# Mutating a nanobody against the manganese transport regulator MntR

The target is the manganese transport regulator MntR from Eubacteriales.

Target sequence: MKIYALGADYLEAVLVLQKKKGMVRSVDLARHMGFSKPSISHAVGVLKNGGFLTVDEDGYLHLTEDEREVAEKIYEKYIESQG

Starting nanobody, numbered sequentially along the chain: QVQLQESGGGSVQAGGSLTLSCAASGYDDSIKSMGWFRQAPGKENEGVAAITLRRGRKTYADSVKGRFTISRDNAKDTVYLRMNSLKPEDTAIYYCASYVIDPGTLKLYVYWGQGTQVTVSS

All structures and binding changes here come from computational prediction and scoring, not from experiment.

## Arg54→Trp, Leu106→Ser and Lys107→Arg

This candidate gives a large predicted loss against its parent, the starting nanobody. In the parent, CDR2 residue Arg54 forms a salt bridge with target Glu69, while in CDR3, Leu106 rests on target Lys73 and Ile74, and Lys107 on target Asp9. The mutant cannot be placed reliably. Removing both a charge pair and a hydrophobic contact may explain why.

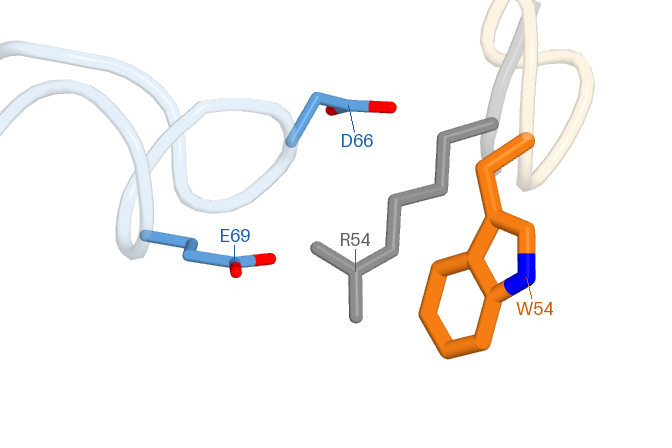
Arg54→Trp laid onto the parent's pose near target Asp66 and Glu69, with the old side chain gray, the new one orange and target residues blue. Here and below, any dashes link polar atoms that lie close in one sampled model; some don't hold up in repeat predictions, and the text doesn't count them.

## Ala50→Ser and Thr52→Lys

With these CDR2 mutations, predicted affinity rises. Ser50 keeps alanine's contact with target Gly50, and its hydroxyl allows a hydrogen bond to the backbone of target Asn49. Lys52 gives up threonine's hydrogen bond to target Asp66 for one to the backbone of target Gly51. Binder Phe37 and Val48 also engage target Asn49. The pair seems to suit this exposed stretch of backbone, and the candidate becomes the parent.

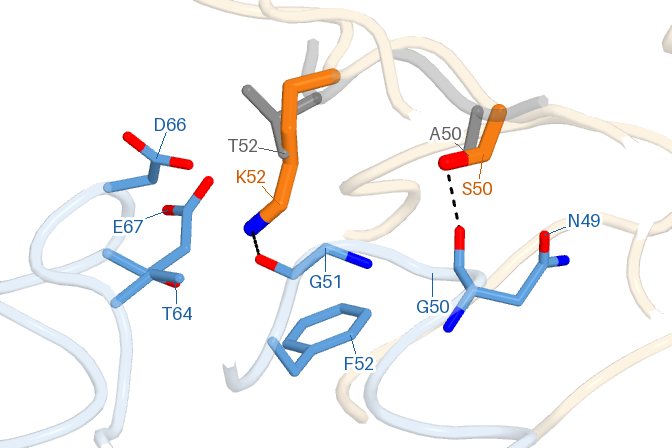
Thr52→Lys and Ala50→Ser beside target Asn49, Gly50, Gly51 and Asp66.

## Ser33→Gly and Lys52→Thr

The modelled interface deteriorates sharply, and no dependable pose emerges. Glycine removes the hydroxyl from CDR1 residue Ser33, which hydrogen-bonds to the backbone of target Gly50, while threonine undoes the lysine just gained. Weakening neighbouring backbone anchors together is a plausible cause.

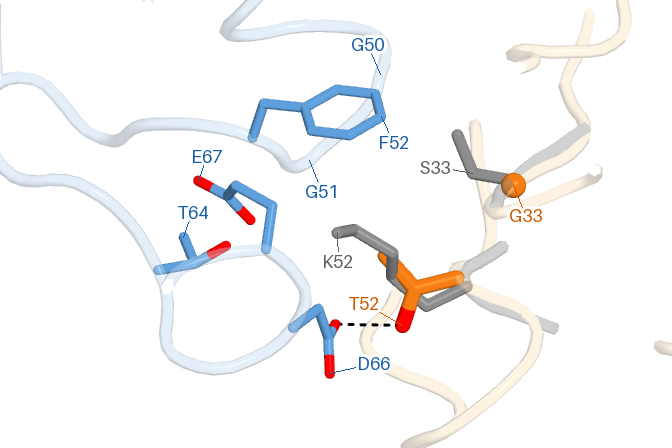
Lys52→Thr and Ser33→Gly near target Gly50, Gly51 and Phe52.

## Leu108→Arg, Tyr109→Glu and Tyr111→Leu

These CDR3 mutations are far inferior by the score. The parent's Leu108 sits against target Leu47 and Phe52, Tyr109 against target Ala5, and Tyr111 against target Ile3. The candidate's position is uncertain, but charged groups probably fit poorly on such nonpolar surfaces.

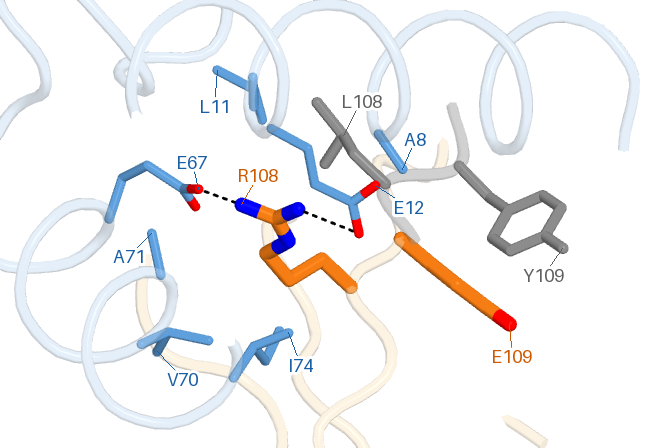
Leu108→Arg and Tyr109→Glu with target Ala8, Leu11, Val70 and Ile74.

## Tyr99→Met and Thr105→Ser

A large predicted loss follows, with no trustworthy model of the complex. In the parent's CDR3, Tyr99 covers target Val46, Gly50 and Phe52 and hydrogen-bonds in the same region, while Thr105 makes a backbone hydrogen bond with target Lys77. Methionine has neither ring nor hydroxyl, making it the likelier cause, though the mutations are not separated.

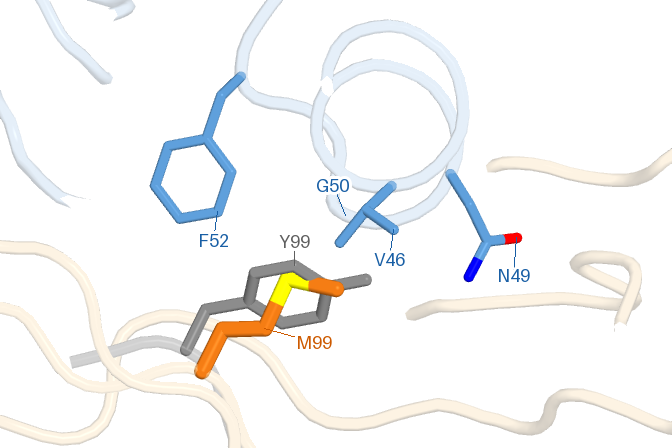
Tyr99→Met beside target Val46, Asn49, Gly50 and Phe52.

## Thr59→Phe and Thr105→Val

Predicted affinity falls. In CDR2, Thr59 only grazes the target, whereas Phe59 settles against target Gly51. However, Val105 loses threonine's backbone hydrogen bond with target Lys77, and binder Arg57 loses its salt bridge to target Asp66. The added packing apparently fails to repay these polar losses.

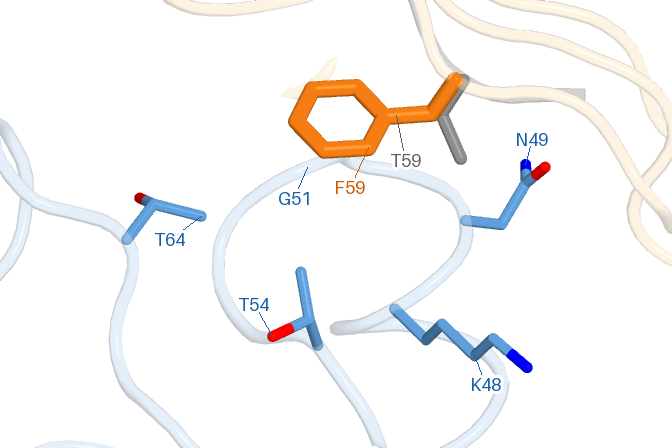
Thr59→Phe near target Lys48, Asn49 and Gly51.

## Ser50→Gln, Lys107→Phe and Leu108→Met

This combination is much inferior by the score and yields no reliable pose. The parent's Ser50 lies close to the backbone of target Asn49 and Gly50, where glutamine may be too long. Methionine may also fit target Leu47 and Phe52 less well than branched leucine. Lys107, which only brushes target Gly7, has little contact to lose.

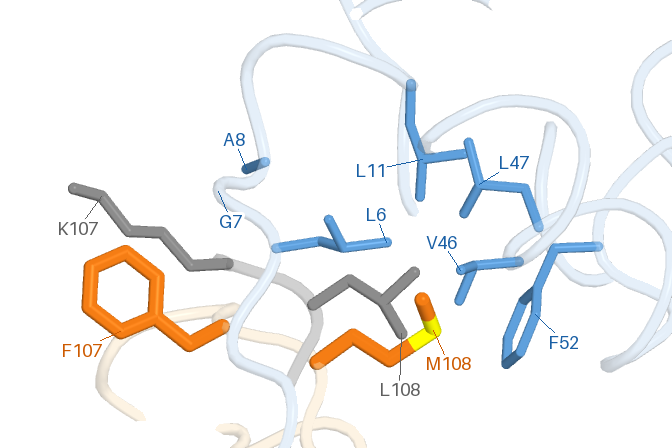
Leu108→Met and Lys107→Phe near target Leu6, Gly7, Leu47 and Phe52.

## Lys107→Asn and Tyr111→Trp

The outcome is a predicted loss. Asn107 adds a hydrogen bond to the backbone of target Ala8, and the larger ring of Trp111 reaches target Met1 as well as Ile3. Elsewhere, binder Phe37 and Tyr99 lose interactions with target Val46, and binder Arg54 replaces Arg57 in pairing with target Asp66. These mixed changes do not clearly explain the result.

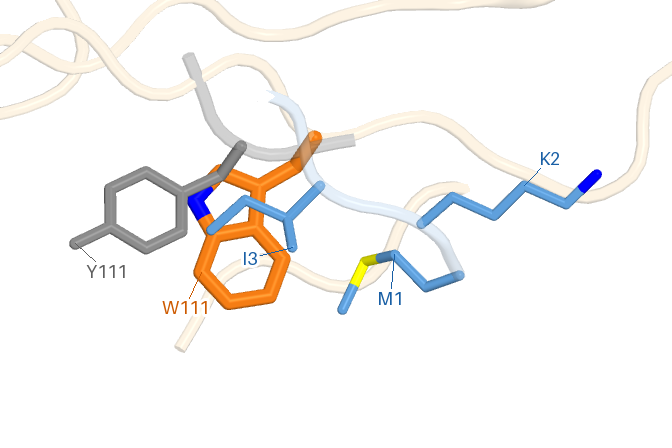
Tyr111→Trp beside target Met1, Lys2 and Ile3.

## Thr105→Phe and Val110→Asp

Predicted affinity falls steeply, leaving the pose undetermined. Both parent residues use backbone hydrogen bonds: Thr105 with target Lys77, and Val110 with Tyr4 in a target strand. Valine favors an extended strand and aspartate does not, so disrupted strand pairing is a reasonable inference, although Phe105 may contribute.

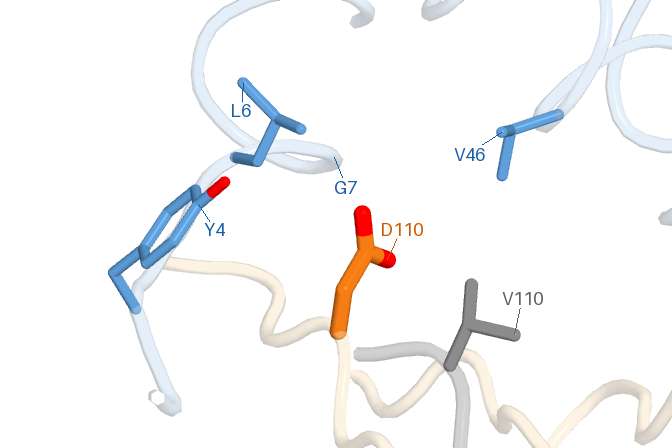
Val110→Asp near target Tyr4, Leu6 and Val46.

## Thr59→His and Leu108→Ala

The modelled interface deteriorates greatly, and the nanobody has no well-defined placement. Alanine is too short to reproduce leucine's packing against target Leu47 and Phe52. Histidine adds bulk where Thr59 skims target Lys48, Asn49 and Gly51. Either change could matter.

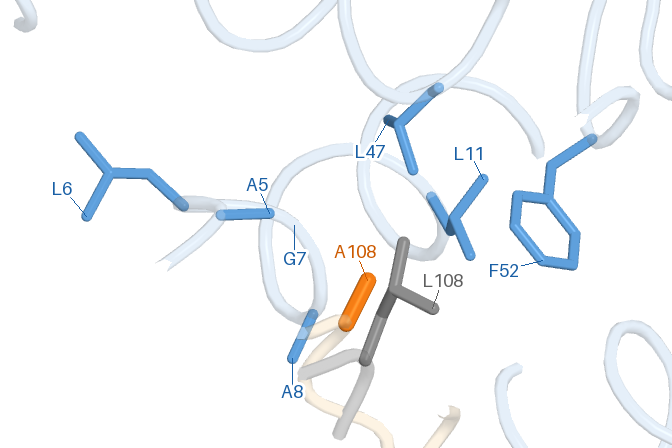
Leu108→Ala with target Leu6, Leu11, Leu47 and Phe52.

## Pro103→Tyr and Leu106→Arg

These CDR3 mutations bring a predicted gain. Pro103 has no consistent contact, but Tyr103 lies along a target helix, touching Val70, Lys73, Ile74 and Lys77. Arg106 keeps leucine's contacts with target Ile74 and Lys77, reaches target Tyr78, and adds a salt bridge to target Glu12 and a backbone hydrogen bond with target Ala8. Arginine's long stem can pack while its tip pairs with an acid. Binder Arg54 and Arg55 also gain salt bridges to target Asp66, although Phe37 and Val48 lose contacts. This candidate is the new parent.

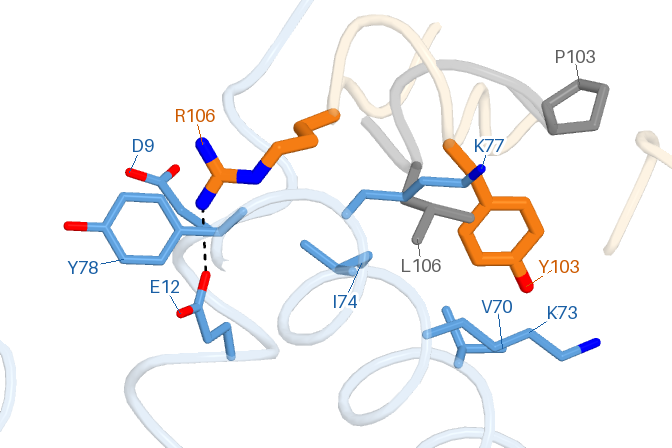
Leu106→Arg and Pro103→Tyr beside target Glu12, Val70, Lys73, Ile74, Lys77 and Tyr78.

## Tyr99→Val and Arg106→Val

The double mutant is far inferior by the score, with no credible pose. Valine probably cannot replace the Tyr99 ring over target Gly50 and Phe52. At binder position 106, it lacks both the charge to pair with target Glu12 and arginine's reach toward target Tyr78.

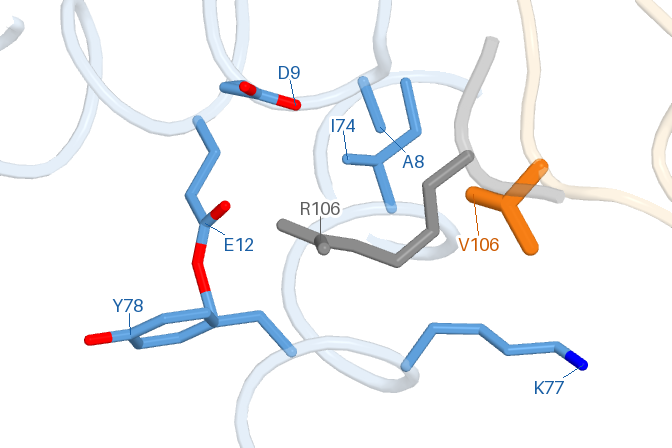
Arg106→Val near target Glu12, Ile74, Lys77 and Tyr78.

## Ser33→Val, Arg106→Thr and Tyr111→Asp

A large predicted loss results. Val33 packs against target Gly50 and Phe52 but forfeits serine's hydrogen bond. Thr106 retains the backbone bond to target Ala8 yet no longer reaches target Glu12 or Tyr78. Asp111 scarcely meets target Met1 and Ile3, which tyrosine covers. The damage is probably shared among these sites.

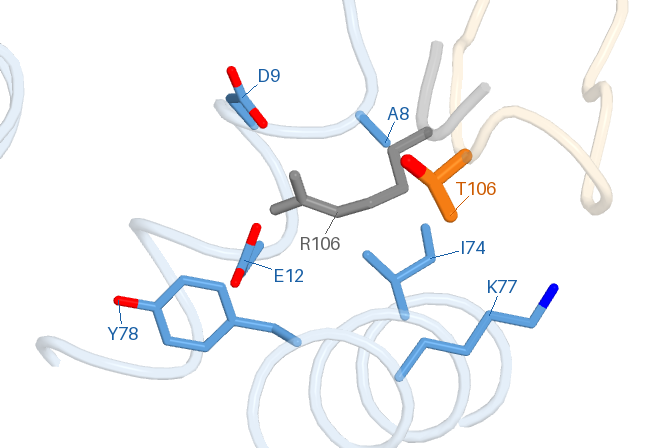
Arg106→Thr with target Ala8, Glu12, Ile74 and Tyr78.

## Ile101→Leu and Leu108→Gly

Predicted affinity falls with this CDR3 pair. Leu101 still touches target Phe52 but trades target Val70 for Leu6. Gly108 preserves the backbone hydrogen bond with target Leu6 while losing leucine's packing on target Leu6 and Phe52. Binder Arg106 also loses its bond to target Ala8. Strand pairing thus survives at position 108, and the missing side chain likely contributes to the loss.

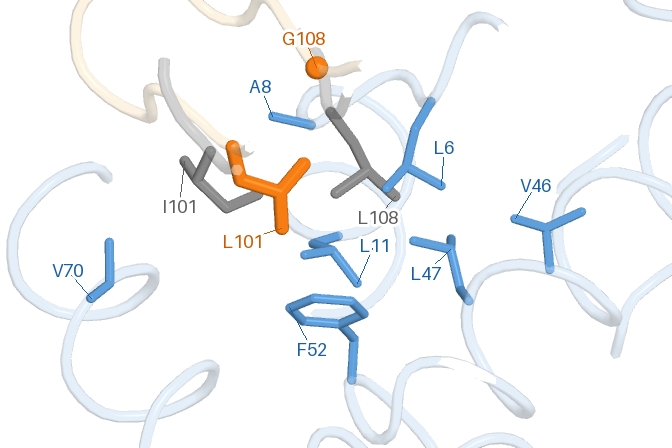
Leu108→Gly and Ile101→Leu among target Leu6, Leu47, Phe52 and Val70.

## Ser33→Ala, Lys52→Thr and Tyr103→Pro

The modelled interface deteriorates severely and cannot be resolved with confidence. Alanine removes the hydroxyl directed at target Gly50. Threonine removes Lys52, which in this parent touches target Gly51 and forms a salt bridge with target Glu67. Proline removes the ring lying on the target helix. All three are plausible contributors.

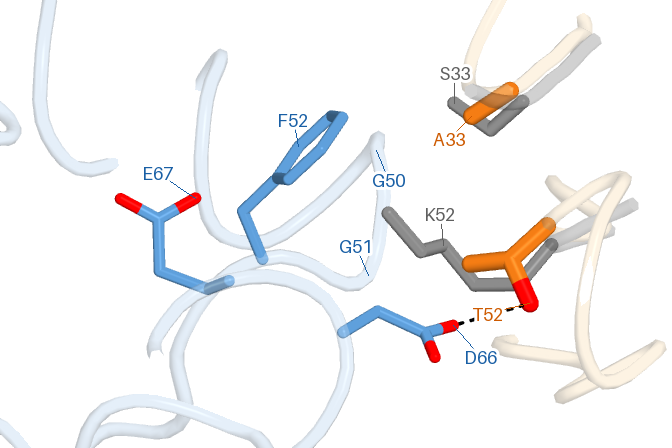
Lys52→Thr and Ser33→Ala near target Gly50, Gly51 and Glu67.

## Tyr99→Phe and Tyr109→Arg

This candidate shows a large predicted loss. Phe99 keeps tyrosine's packing on target Gly50 and Phe52, whereas Arg109 hardly engages the strand where Tyr109 covers target Ile3 and Ala5. Binder Trp112 also leaves target Ile3, and Tyr103 leaves target Val70. The contacts point toward position 109, but a role for the Tyr99 hydroxyl cannot be excluded.

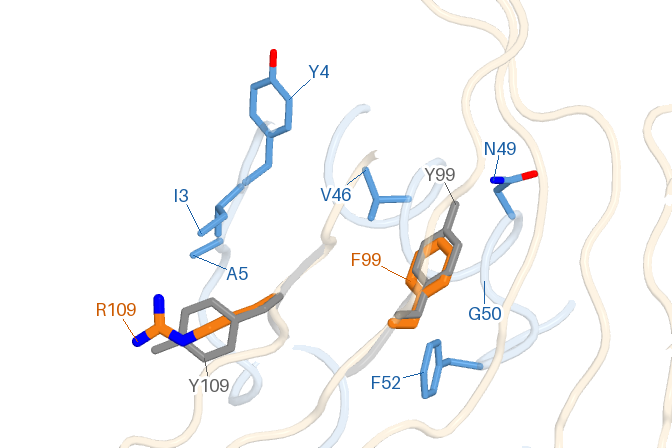
Tyr99→Phe and Tyr109→Arg with target Ile3, Ala5, Gly50 and Phe52.

## Arg55→Gly and Tyr103→Pro

Predicted affinity falls a long way. In CDR2, Gly55 loses arginine's packing and salt bridge with target Asp66, and Pro103 abandons the target helix from Val70 to Lys77. Binder Arg54 also parts from target Asp66. New hydrogen bonds from binder Arg57 to target Gly51 and Thr64 apparently do not compensate.

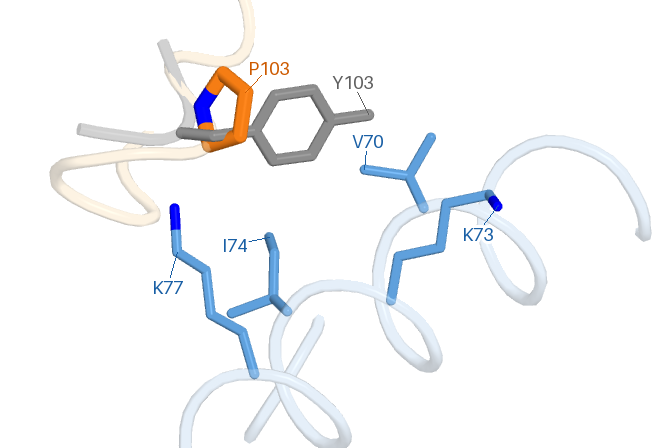
Tyr103→Pro beside target Val70, Lys73, Ile74 and Lys77.

## Met34→Ile, Gly104→Asp and Lys107→Leu

This candidate is superior by the score and is carried forward. Gly104 makes no lasting contact, whereas Asp104 forms a salt bridge with target Lys77. Leu107, like lysine, only skims the target near Leu6 and Ala8, and CDR1 position 34 stays out of contact. The new charge pair is the most visible explanation, though the other mutations could help by shaping the loops.

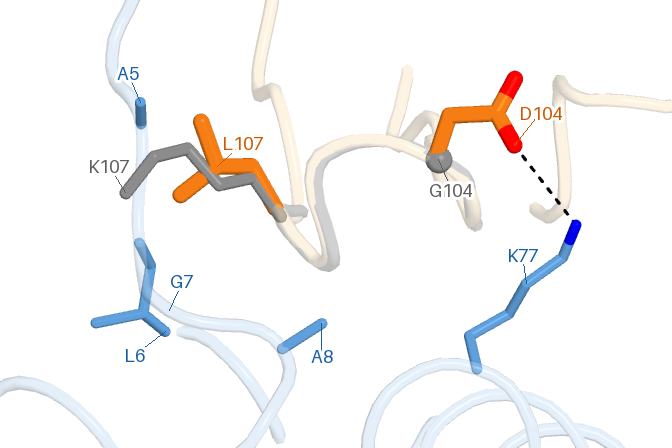
Lys107→Leu and Gly104→Asp near target Leu6, Gly7, Ala8 and Lys77.

## The resulting nanobody

The best design carries Met34→Ile, Ala50→Ser, Thr52→Lys, Pro103→Tyr, Gly104→Asp, Leu106→Arg and Lys107→Leu. It is far superior to the starting nanobody by the score, and its predicted interface is moderately confident.

Final sequence: QVQLQESGGGSVQAGGSLTLSCAASGYDDSIKSIGWFRQAPGKENEGVASIKLRRGRKTYADSVKGRFTISRDNAKDTVYLRMNSLKPEDTAIYYCASYVIDYDTRLLYVYWGQGTQVTVSS

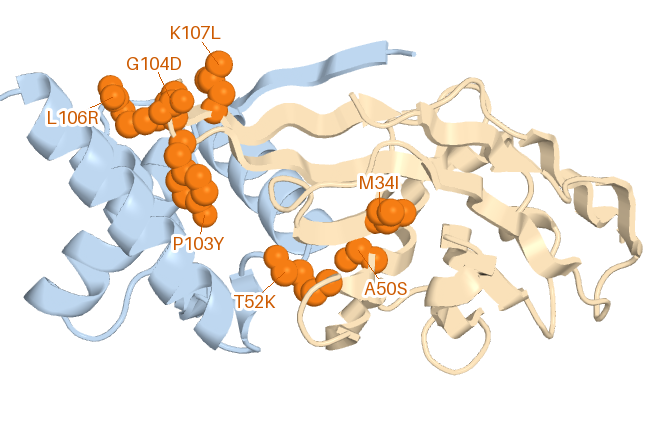
The whole final complex, with the target pale blue, the binder pale orange and side chains that differ from the start as orange spheres.

## What MntR wants from a binder

Because the mutations come in groups, preferences at single positions remain inferences. The predictions favor a CDR3 that pairs with the target's N-terminal strand, joining the backbones of binder Leu108, Val110 and Trp112 to target Leu6, Tyr4 and Lys2. Binder Tyr109 and Tyr111 cover that strand with aromatic rings, while Tyr99, Ile101 and Leu108 supply hydrophobic bulk around target Phe52.

Along the target helix from Val70 to Tyr78, the models favor an aromatic at binder position 103, an acid at 104 facing target Lys77, and a long arginine at 106. That arginine keeps its packing in the best design, although its salt bridge to target Glu12 is no longer evident.

Near target Asn49 and Gly50, small hydroxyl side chains at binder positions 33 and 50 are favored for bonding to the backbone. Binder Lys52, Arg54 and Arg55 provide positive charge for target Glu65, Asp66, Glu67 and Glu69.

The predictions disfavor combinations that put charges at binder positions 108 to 111, shrink the side chains at 99, 103, 106 or 108, remove the Ser33 hydroxyl, or strip positive charge from CDR2.